Shaping a nanobody against the ENTH domain of At1g14910

The nanobody covers a mostly helical surface on the ENTH domain of At1g14910, a putative clathrin assembly protein from Arabidopsis thaliana. Aromatic and leucine side chains fill the middle of this surface, bordered by charged residues and a short loop. Nothing here comes from measurement: structures and outcomes alike are predictions.

Target sequence: RVNSDYAELDVAIVKATNHVECPPKDRHLRKIFLATSAIRPRADVAYCIHALSRRLHKTRNWTVALKALLVIHRLLRDGDPTFREELLNFSQKGRIMQISNFKDDSSPVAWDCSGWVRTYALFLEERLECFRVLKYDI

Starting nanobody: EVQLVESGGGLVQPGGSLTLSCAASGFTVKDRLNAWYRQAPGKKRELVAYISLANQISYMKSVKGRFTISRDNAKNSVYLQMNSLRAEDTAVYYCAAFNIDEFRQYWGQGTLVTVSS

A model of the two together, with the target as the first chain:
Amino acid sequence: RVNSDYAELDVAIVKATNHVECPPKDRHLRKIFLATSAIRPRADVAYCIHALSRRLHKTRNWTVALKALLVIHRLLRDGDPTFREELLNFSQKGRIMQISNFKDDSSPVAWDCSGWVRTYALFLEERLECFRVLKYDI
Amino acid sequence: EVQLVESGGGLVQPGGSLTLSCAASGFTVKDRLNAWYRQAPGKKRELVAYISLANQISYMKSVKGRFTISRDNAKNSVYLQMNSLRAEDTAVYYCAAFNIDEFRQYWGQGTLVTVSS
């Protein structure tokens, strides 16, 4: 069932990156981890990266953006090496977390949090570059 | 209880320097996004500078090259070194910290910086 595989992953991504101001819930993260594990086809891992990237770049809400970055961070830190490899392949075409123009102007707090989102994205891009350098040096 | 306490504000002549300090309690500054904001009379509060947990730093355009944000993890404090001060830098300066685990933003009470002859 082609649509059911991605439909469940799409729901998990939306729920992990919803508007609720708390960290992504572990049950949604687990579904994303399973969908991007080393036993999955690389196309499924690539789909997940695309879906997270779309979520990150389409949102105007700081909480959704920050949670999308957190999911990527958790997958880099705690996920299978295949996720890191696919994200590095994606980033060769440009910076996947390039959101230097991100703004949430819905409130003064959201405006301030927009700086946090942009900084966290830059932090993750630096971390990904560190992985790239170490891979080449080893 | 999370607290952020700013100090170091005052009256200074144009071209002068000030160092603002932000002492944190109830959390560890190294694990947070730390920022300085300012609010001039009749204007909205604006971001001045931030430093991330990975030591990524950013400045607003008008202060880049004049201000330096830094963090001292041993003293659990964040600093803003302000050089070449101008009248337009006059504002109340606020320290802020972001707790990503709780999705909360914390603010100090502010310290006044006045730049005038």
């Amino acid at each position: 069932r082609v649509n059911s595989d991605y439909a469940e992953l799409d729901v998990a991504i939306v729920k992990a990156t919803n508007h609720v101001e708390c960290p992504p819930k572990d049950r949604h993260l687990r579904k994303i981890f399973l969908a991007t594990s080393a036993i999955r086809p690389r196309a499924d891992v690539a789909y997940c990266i695309h879906a997270l990237s779309r979520r990150l770049h389409k949102t105007r809400n700081w909480t959704v953006a920050l949670k999308a970055l957190l999911v990527i961070h958790r997958l880099l830190r705690d996920g299978d090496p295949t996720f890191r490899e696919e994200l590095l392949n994606f980033s060769q075409k440009g910076r996947i977390m390039q959101i230097s123009n991100f703004k949430d102007d819905s409130s003064p707090v959201a405006w301030d949090c927009s700086g946090w989102v942009r900084t966290y994205a830059l932090f993750l891009e630096e971390r990904l570059e560190c992985f790239r350098v170490l891979k080449y040096d080893i | 209880e999370v607290q952020l306490v700013e100090s170091g504000g005052g009256l200074v002549q144009p071209g002068g320097s000030l160092t603002l300090s932000c002492a944190a309690s109830g959390f560890t500054v190294k694990d947070r996004l730390n920022a300085w904001y300012r609010q001039a009379p009749g204007k909205k509060r604006e971001l001045v500078a931030y430093i991330s947990l990975a030591n990524q730093i950013s400045y607003m355009k008008s202060v880049k090259g004049r201000f330096t944000i830094s963090r001292d993890n041993a003293k659990n404090s964040v600093y803003l070194q302000m050089n070449s001060l101008r009248a337009e830098d006059t504002a109340v300066y606020y320290c802020a910290a972001f707790n990503i685990d709780e999705f909360r933003q914390y603010w100090g009470q502010g310290t006044l910086v006045t730049v005038s002859s």

Numbering is sequential along each chain, with no antibody scheme. Initially, the binder's third hypervariable loop, CDR3, places Phe98 on target Trp116, Ile100 on target Leu66, Leu70 and Tyr120, and Phe103 between the target's Glu21–Pro23 loop and its Trp62 helix. CDR1 touches target Trp116 and Thr119, CDR2 lies around target Phe123, and the framework reaches target Asp112. All mutations are in the binder, and each mutant is compared with the parent sequence, the best design so far.

D101S with F103I is expected to reduce affinity. In the parent, Asp101 grazes target Pro23, while Phe103 spans loop and helix. The mutant has no reliable pose, so contacts cannot show which mutation is responsible.

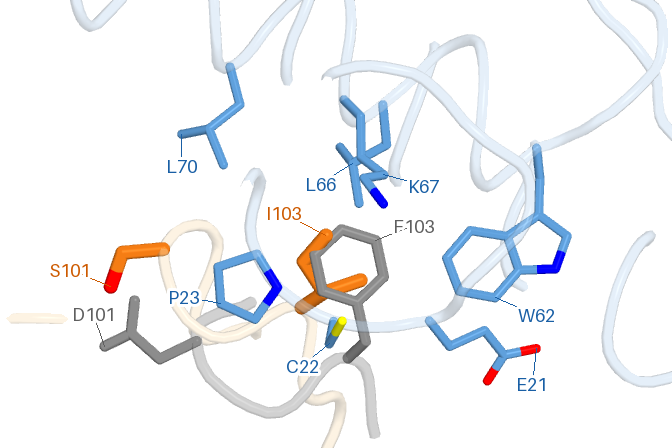
F103I and D101S near target Pro23, Trp62 and Leu66, with old side chains gray, new ones orange and target residues blue. Here and below, any dashes link polar atoms that lie close in one sampled model; the description keeps to bonds found in a majority of the models.

L33Q, N34T and F103I together are expected to enhance affinity greatly, and this mutant becomes the parent sequence. Gln33 keeps target Trp116 but leaves Thr119, Thr34 makes no lasting contact, and Ile103 covers less than phenylalanine did. Binder Tyr37 and Ala96 now meet target Trp116, and binder Gln105 hydrogen bonds to it. Better enclosure of that ring may explain the gain. F103I has now appeared in both a loss and a gain, so its companions matter.

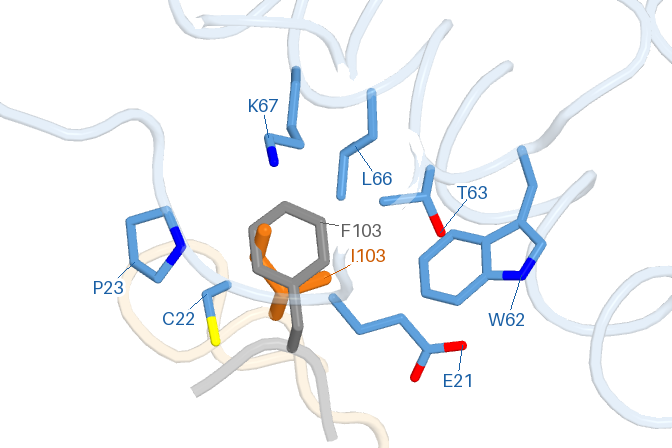
F103I beside target Cys22, Pro23, Trp62 and Leu66.

With A54L, Q56S and Q105Y, the nanobody is much less likely to bind, by the model. Leu54 and Ser56 both touch target Phe123. Tyr105 reaches target Trp62 and Val109 but gives up glutamine's hydrogen bond to Trp116, and binder Ile103 loses target Pro23 and Lys67. The bulky ring may displace CDR3.

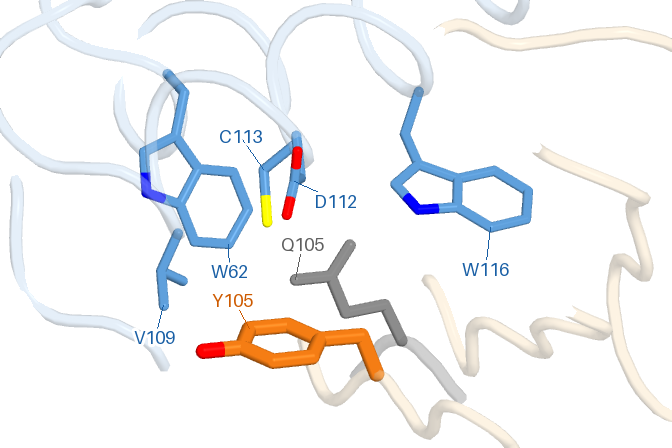
Q105Y among target Trp62, Val109, Cys113 and Trp116.

Combining A35Y, E102V and I103Y is expected to reduce affinity sharply. In the parent, Ala35 rests on target Trp116, Glu102 skims target Glu21, and Ile103 sits by target Trp62. Tyrosine could crowd either packed site, but no dependable pose emerges to confirm this.

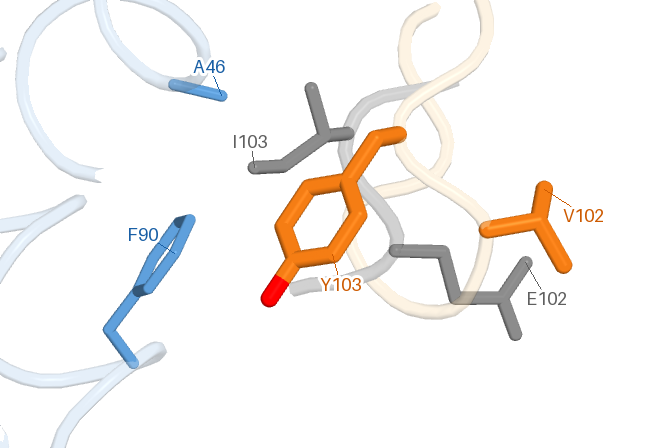
I103Y and E102V with target Ala46 and Phe90, the parent overlaid on the mutant's pose.

The mutant carrying A54D, Q56G and E102R is far less likely to bind, by the model. Ala54 lay against target Phe123, whereas Gln56 and Glu102 made only glancing contacts. The mutant's placement is uncertain, and these modest contacts do not explain so large a loss.

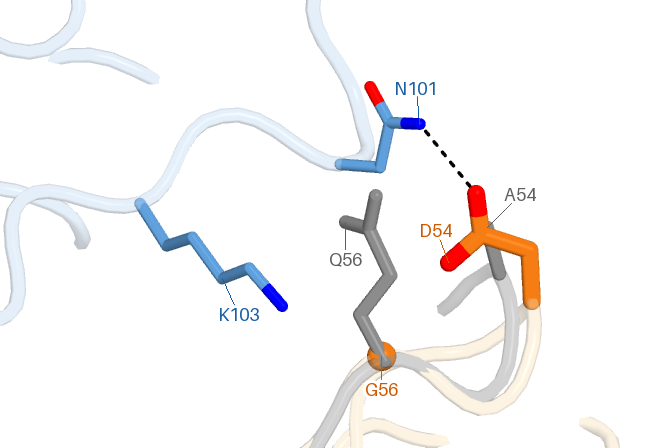
Q56G and A54D with target Asn101 and Lys103, the parent overlaid on the mutant's pose.

Pairing F98L with I100M is expected to reduce affinity greatly. Phe98 and Ile100 covered target Leu66, Trp116 and Tyr120, and the mutant cannot be placed with confidence. Both replacements remain hydrophobic, which suggests that this patch also selects for shape.

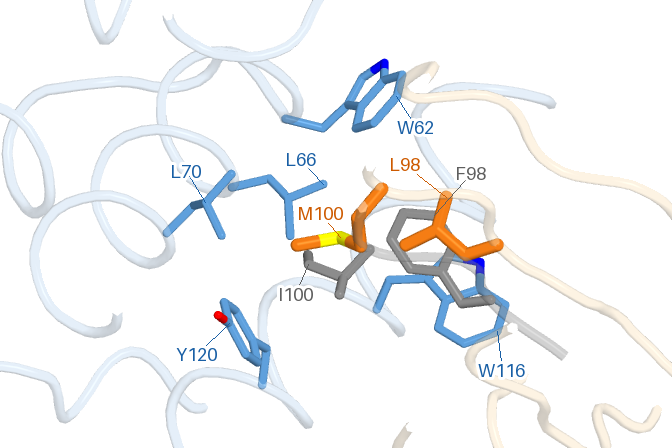
I100M and F98L near target Leu66, Leu70, Trp116 and Tyr120.

Q56G with F98L makes binding less likely, by the model. Gly56 loses glutamine's light contact with the target. Leu98 keeps target Trp116 but no longer reaches Leu66, so the larger phenylalanine may bridge the two helices better.

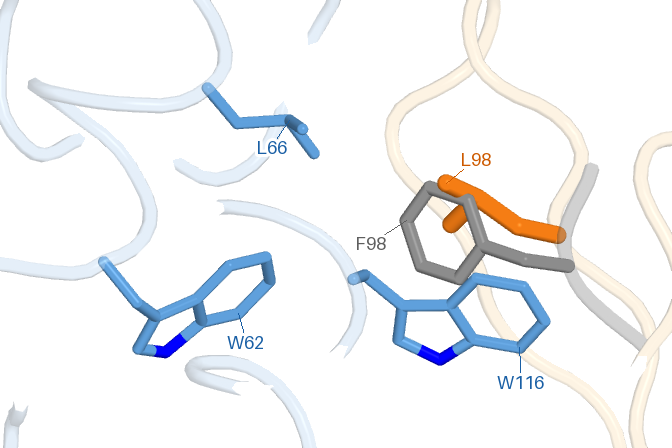
F98L beside target Trp62, Leu66 and Trp116.

For A54D, F98L and Q105P, a large reduction in affinity is expected. Asp54 forms a salt bridge with target Arg127, but Pro105 cannot reproduce the hydrogen bond to target Trp116. Binder residues 98, 100 and 103 all lose target Leu66. Proline's constrained backbone may reshape CDR3 at a cost the salt bridge cannot repay.

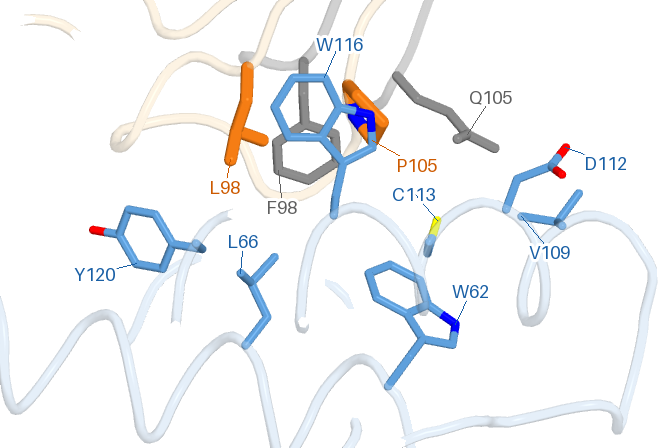
F98L and Q105P near target Leu66, Cys113, Trp116 and Tyr120.

Q33P, S52D and A54D are together expected to reduce affinity. Asp52 stays on target Phe123, and Asp54 again pairs with target Arg127. However, Pro33 only brushes target Trp116, and binder Ile100 loses target Leu66. The lost packing probably outweighs the new charge pair.

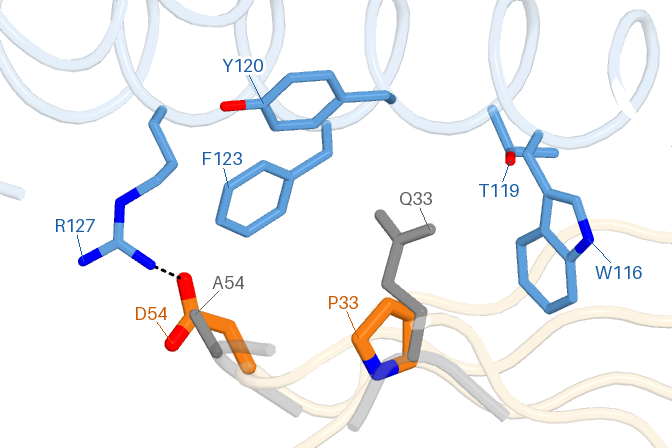
Q33P and A54D with target Trp116, Phe123 and Arg127.

A54Q with A97Y is expected to enhance affinity, and both pass into the parent sequence. Gln54 retains alanine's contact with target Phe123 and extends to Arg127, where it makes a hydrogen bond. Tyr97, like alanine before it, hardly touches target Trp116. The contacts point to glutamine's length and polar tip, although the two mutations are not separated here.

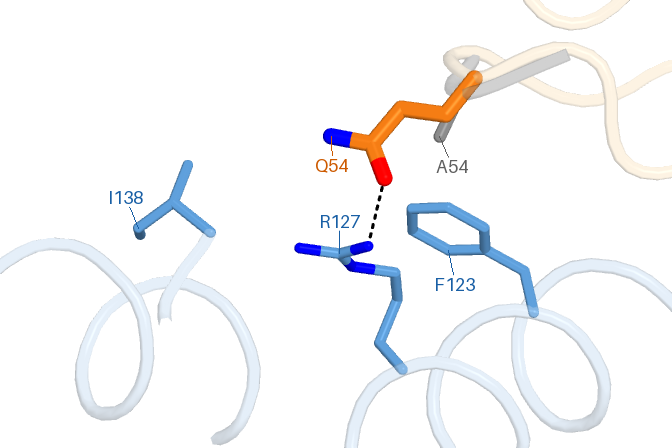
A54Q beside target Phe123, Arg127 and Ile138.

Introducing Q33F, T34M and F98L leaves the nanobody less likely to bind, by the model. Phe33 trades target Trp116 for Tyr120 and Phe123, Met34 has no stable contact, and Leu98 loses target Trp62 and Leu66. Binder Ala35 also leaves Trp116, and binder Tyr37 loses its hydrogen bond to it, suggesting a looser hold on that ring.

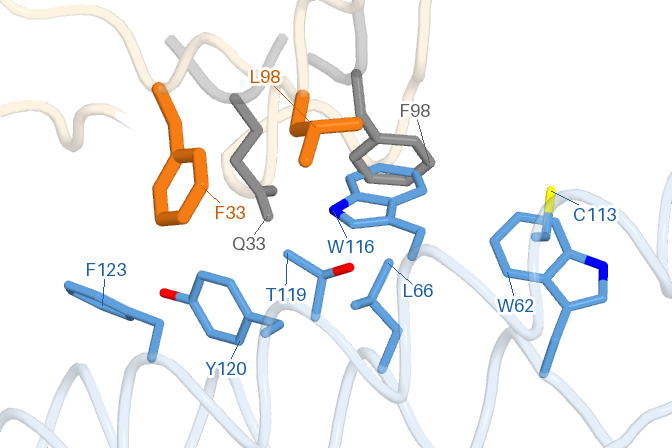
F98L and Q33F among target Trp62, Leu66, Trp116, Tyr120 and Phe123.

Q33M, T34W and I103F are expected to leave affinity essentially unchanged, and the parent sequence is retained. Met33 adds target Tyr120, Phe103 adds target Thr63, Lys67 and Leu70, and Trp34 remains marginal. These gains may be offset in CDR2, where Leu53 and Gln54 leave target Phe123 and the hydrogen bond to Arg127 breaks.

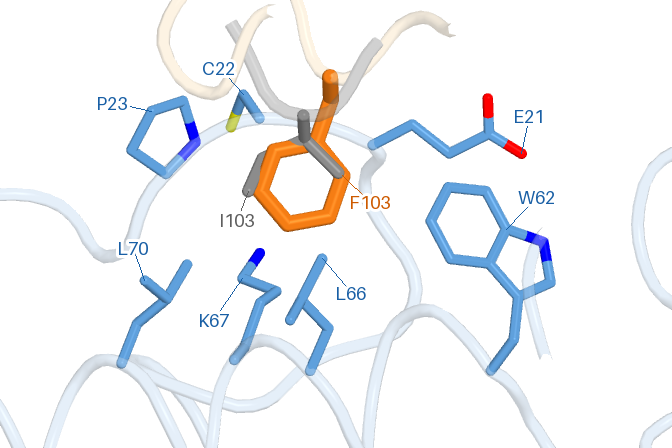
I103F near target Pro23, Trp62, Lys67 and Leu70.

Q54D with Q56S is expected to reduce affinity. Asp54 exchanges the hydrogen bond to target Arg127 for a salt bridge, while Ser56 loses both target Phe123 and a hydrogen bond to Glu126. The longer glutamines seem to fit this edge better, despite aspartate's complementary charge.

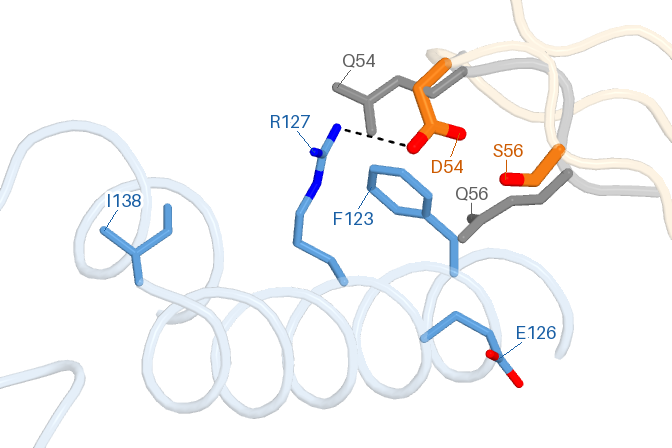
Q54D and Q56S beside target Phe123, Glu126 and Arg127.

With K30S, S58L and F98L, binding is far less likely, by the model. Position 30 stays clear of the target, and Leu58 settles onto target Thr119 and Leu122. Leu98 loses target Trp62, while target Trp116 loses its contact with binder Gln33 and its hydrogen bond to binder Tyr37. Disruption at the center may outweigh packing gained at the edge.

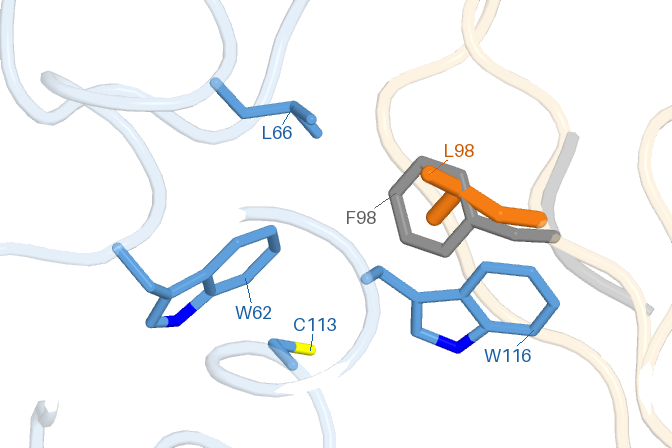
F98L with target Trp62, Leu66, Cys113 and Trp116.

Y50H, L53T and I103N together are expected to reduce affinity steeply. In the parent, Tyr50 covers target Trp116 and Thr119, Leu53 meets target Phe123, and Ile103 joins the target's loop to its Trp62 helix. The mutant has no trustworthy pose, plausibly because smaller, more polar groups serve these largely nonpolar patches poorly.

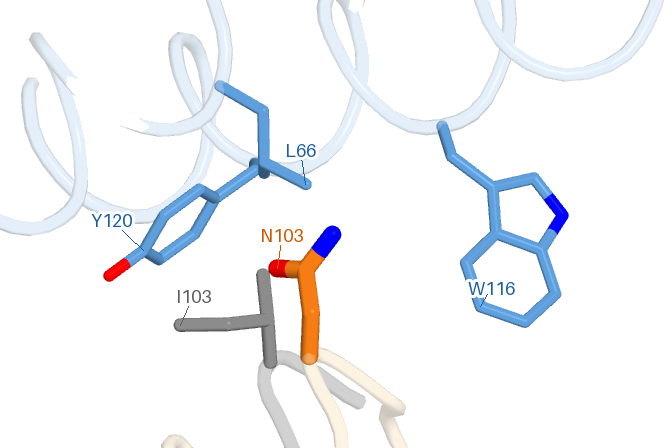
I103N with target Leu66, Trp116 and Tyr120, the parent overlaid on the mutant's pose.

S52D with Q105L is expected to enhance affinity slightly, and both are carried forward. Asp52 touches target Phe123 as serine did. Leu105 forfeits the hydrogen bond to target Trp116 but lies against Asp112 and Cys113, and binder Tyr37 and Arg45 also close onto Asp112. Binder Gln33 and Ala35 leave Trp116, a trade that may explain the small margin.

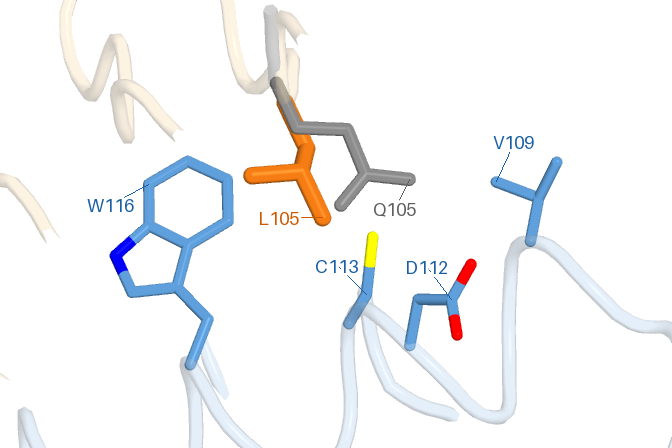
Q105L among target Val109, Asp112, Cys113 and Trp116.

The mutant with S58L, Y97A and D101S is more likely to bind, by the model, and becomes the parent sequence. Where Ser58 scarcely reached the target, Leu58 covers its Leu122, Phe123 and Glu126. Ala97 makes no regular contact, and Ser101 only grazes target Pro23. Binder Gln33, Ala35 and Tyr37 regain packing against target Trp116. Leucine plausibly suits its nonpolar neighbors, though it cannot take sole credit and did not rescue the earlier mutant containing F98L.

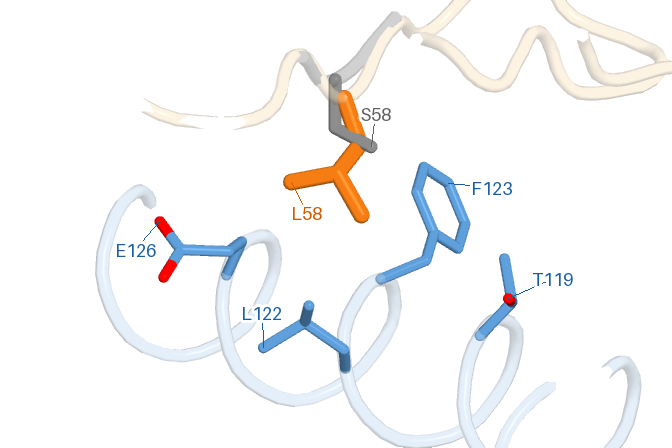
S58L beside target Thr119, Leu122, Phe123 and Glu126, the parent overlaid on the mutant's pose.

Y50V with L58N is expected to reduce affinity greatly. Tyr50 spanned target Trp116, Thr119 and Phe123, whereas Val50 reaches only Thr119. Asn58 keeps only target Leu122. The binder shifts, and its Ala35 and Tyr37 come off Trp116, suggesting that the larger side chains help seat the whole nanobody.

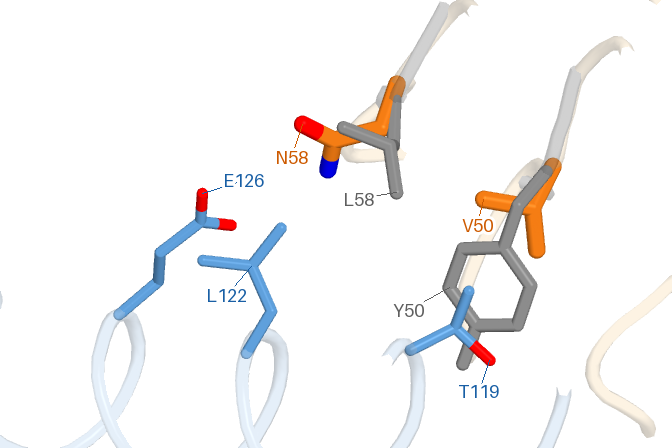
L58N and Y50V near target Thr119, Leu122 and Glu126, the parent overlaid on the mutant's pose.

The best design overall carries L33Q, N34T, S52D, A54Q, S58L, D101S, F103I and Q105L. Its interface is predicted with confidence, and it is far more likely to bind than the starting nanobody, by the model.

Final nanobody: EVQLVESGGGLVQPGGSLTLSCAASGFTVKDRQTAWYRQAPGKKRELVAYIDLQNQILYMKSVKGRFTISRDNAKNSVYLQMNSLRAEDTAVYYCAAFNISEIRLYWGQGTLVTVSS

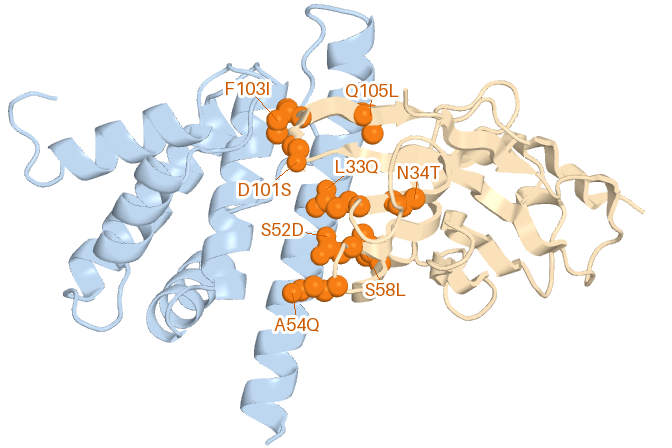
The final complex, with the target pale blue, the binder pale orange and side chains that differ from the start as orange spheres.

The predictions favor a binder that surrounds target Trp116, here with Gln33, a small Ala35, Leu105 and the aromatic Tyr37, Tyr50 and Phe98. They favor a hydrophobic CDR3, with Phe98 reaching target Trp62 and Leu66, Ile100 on target Leu70, and isoleucine or perhaps phenylalanine at 103 against the target's loop. Around target Phe123, the preferred combination is binder Tyr50 and Leu58 with glutamines at 54 and 56, of which Gln56 holds the hydrogen bond to target Arg127 in the final design. At the other edge, framework Arg45 pairs with target Asp112.

The predictions disfavor leucine at binder position 98, aspartate at 54, short side chains at 56, tyrosine or proline at 105, and smaller replacements for Tyr50. Each appears only alongside other mutations, so these cautions are inferences. Across the mutants, a new salt bridge or extra contact at the rim does not appear to compensate for disturbing CDR3 over the hydrophobic center.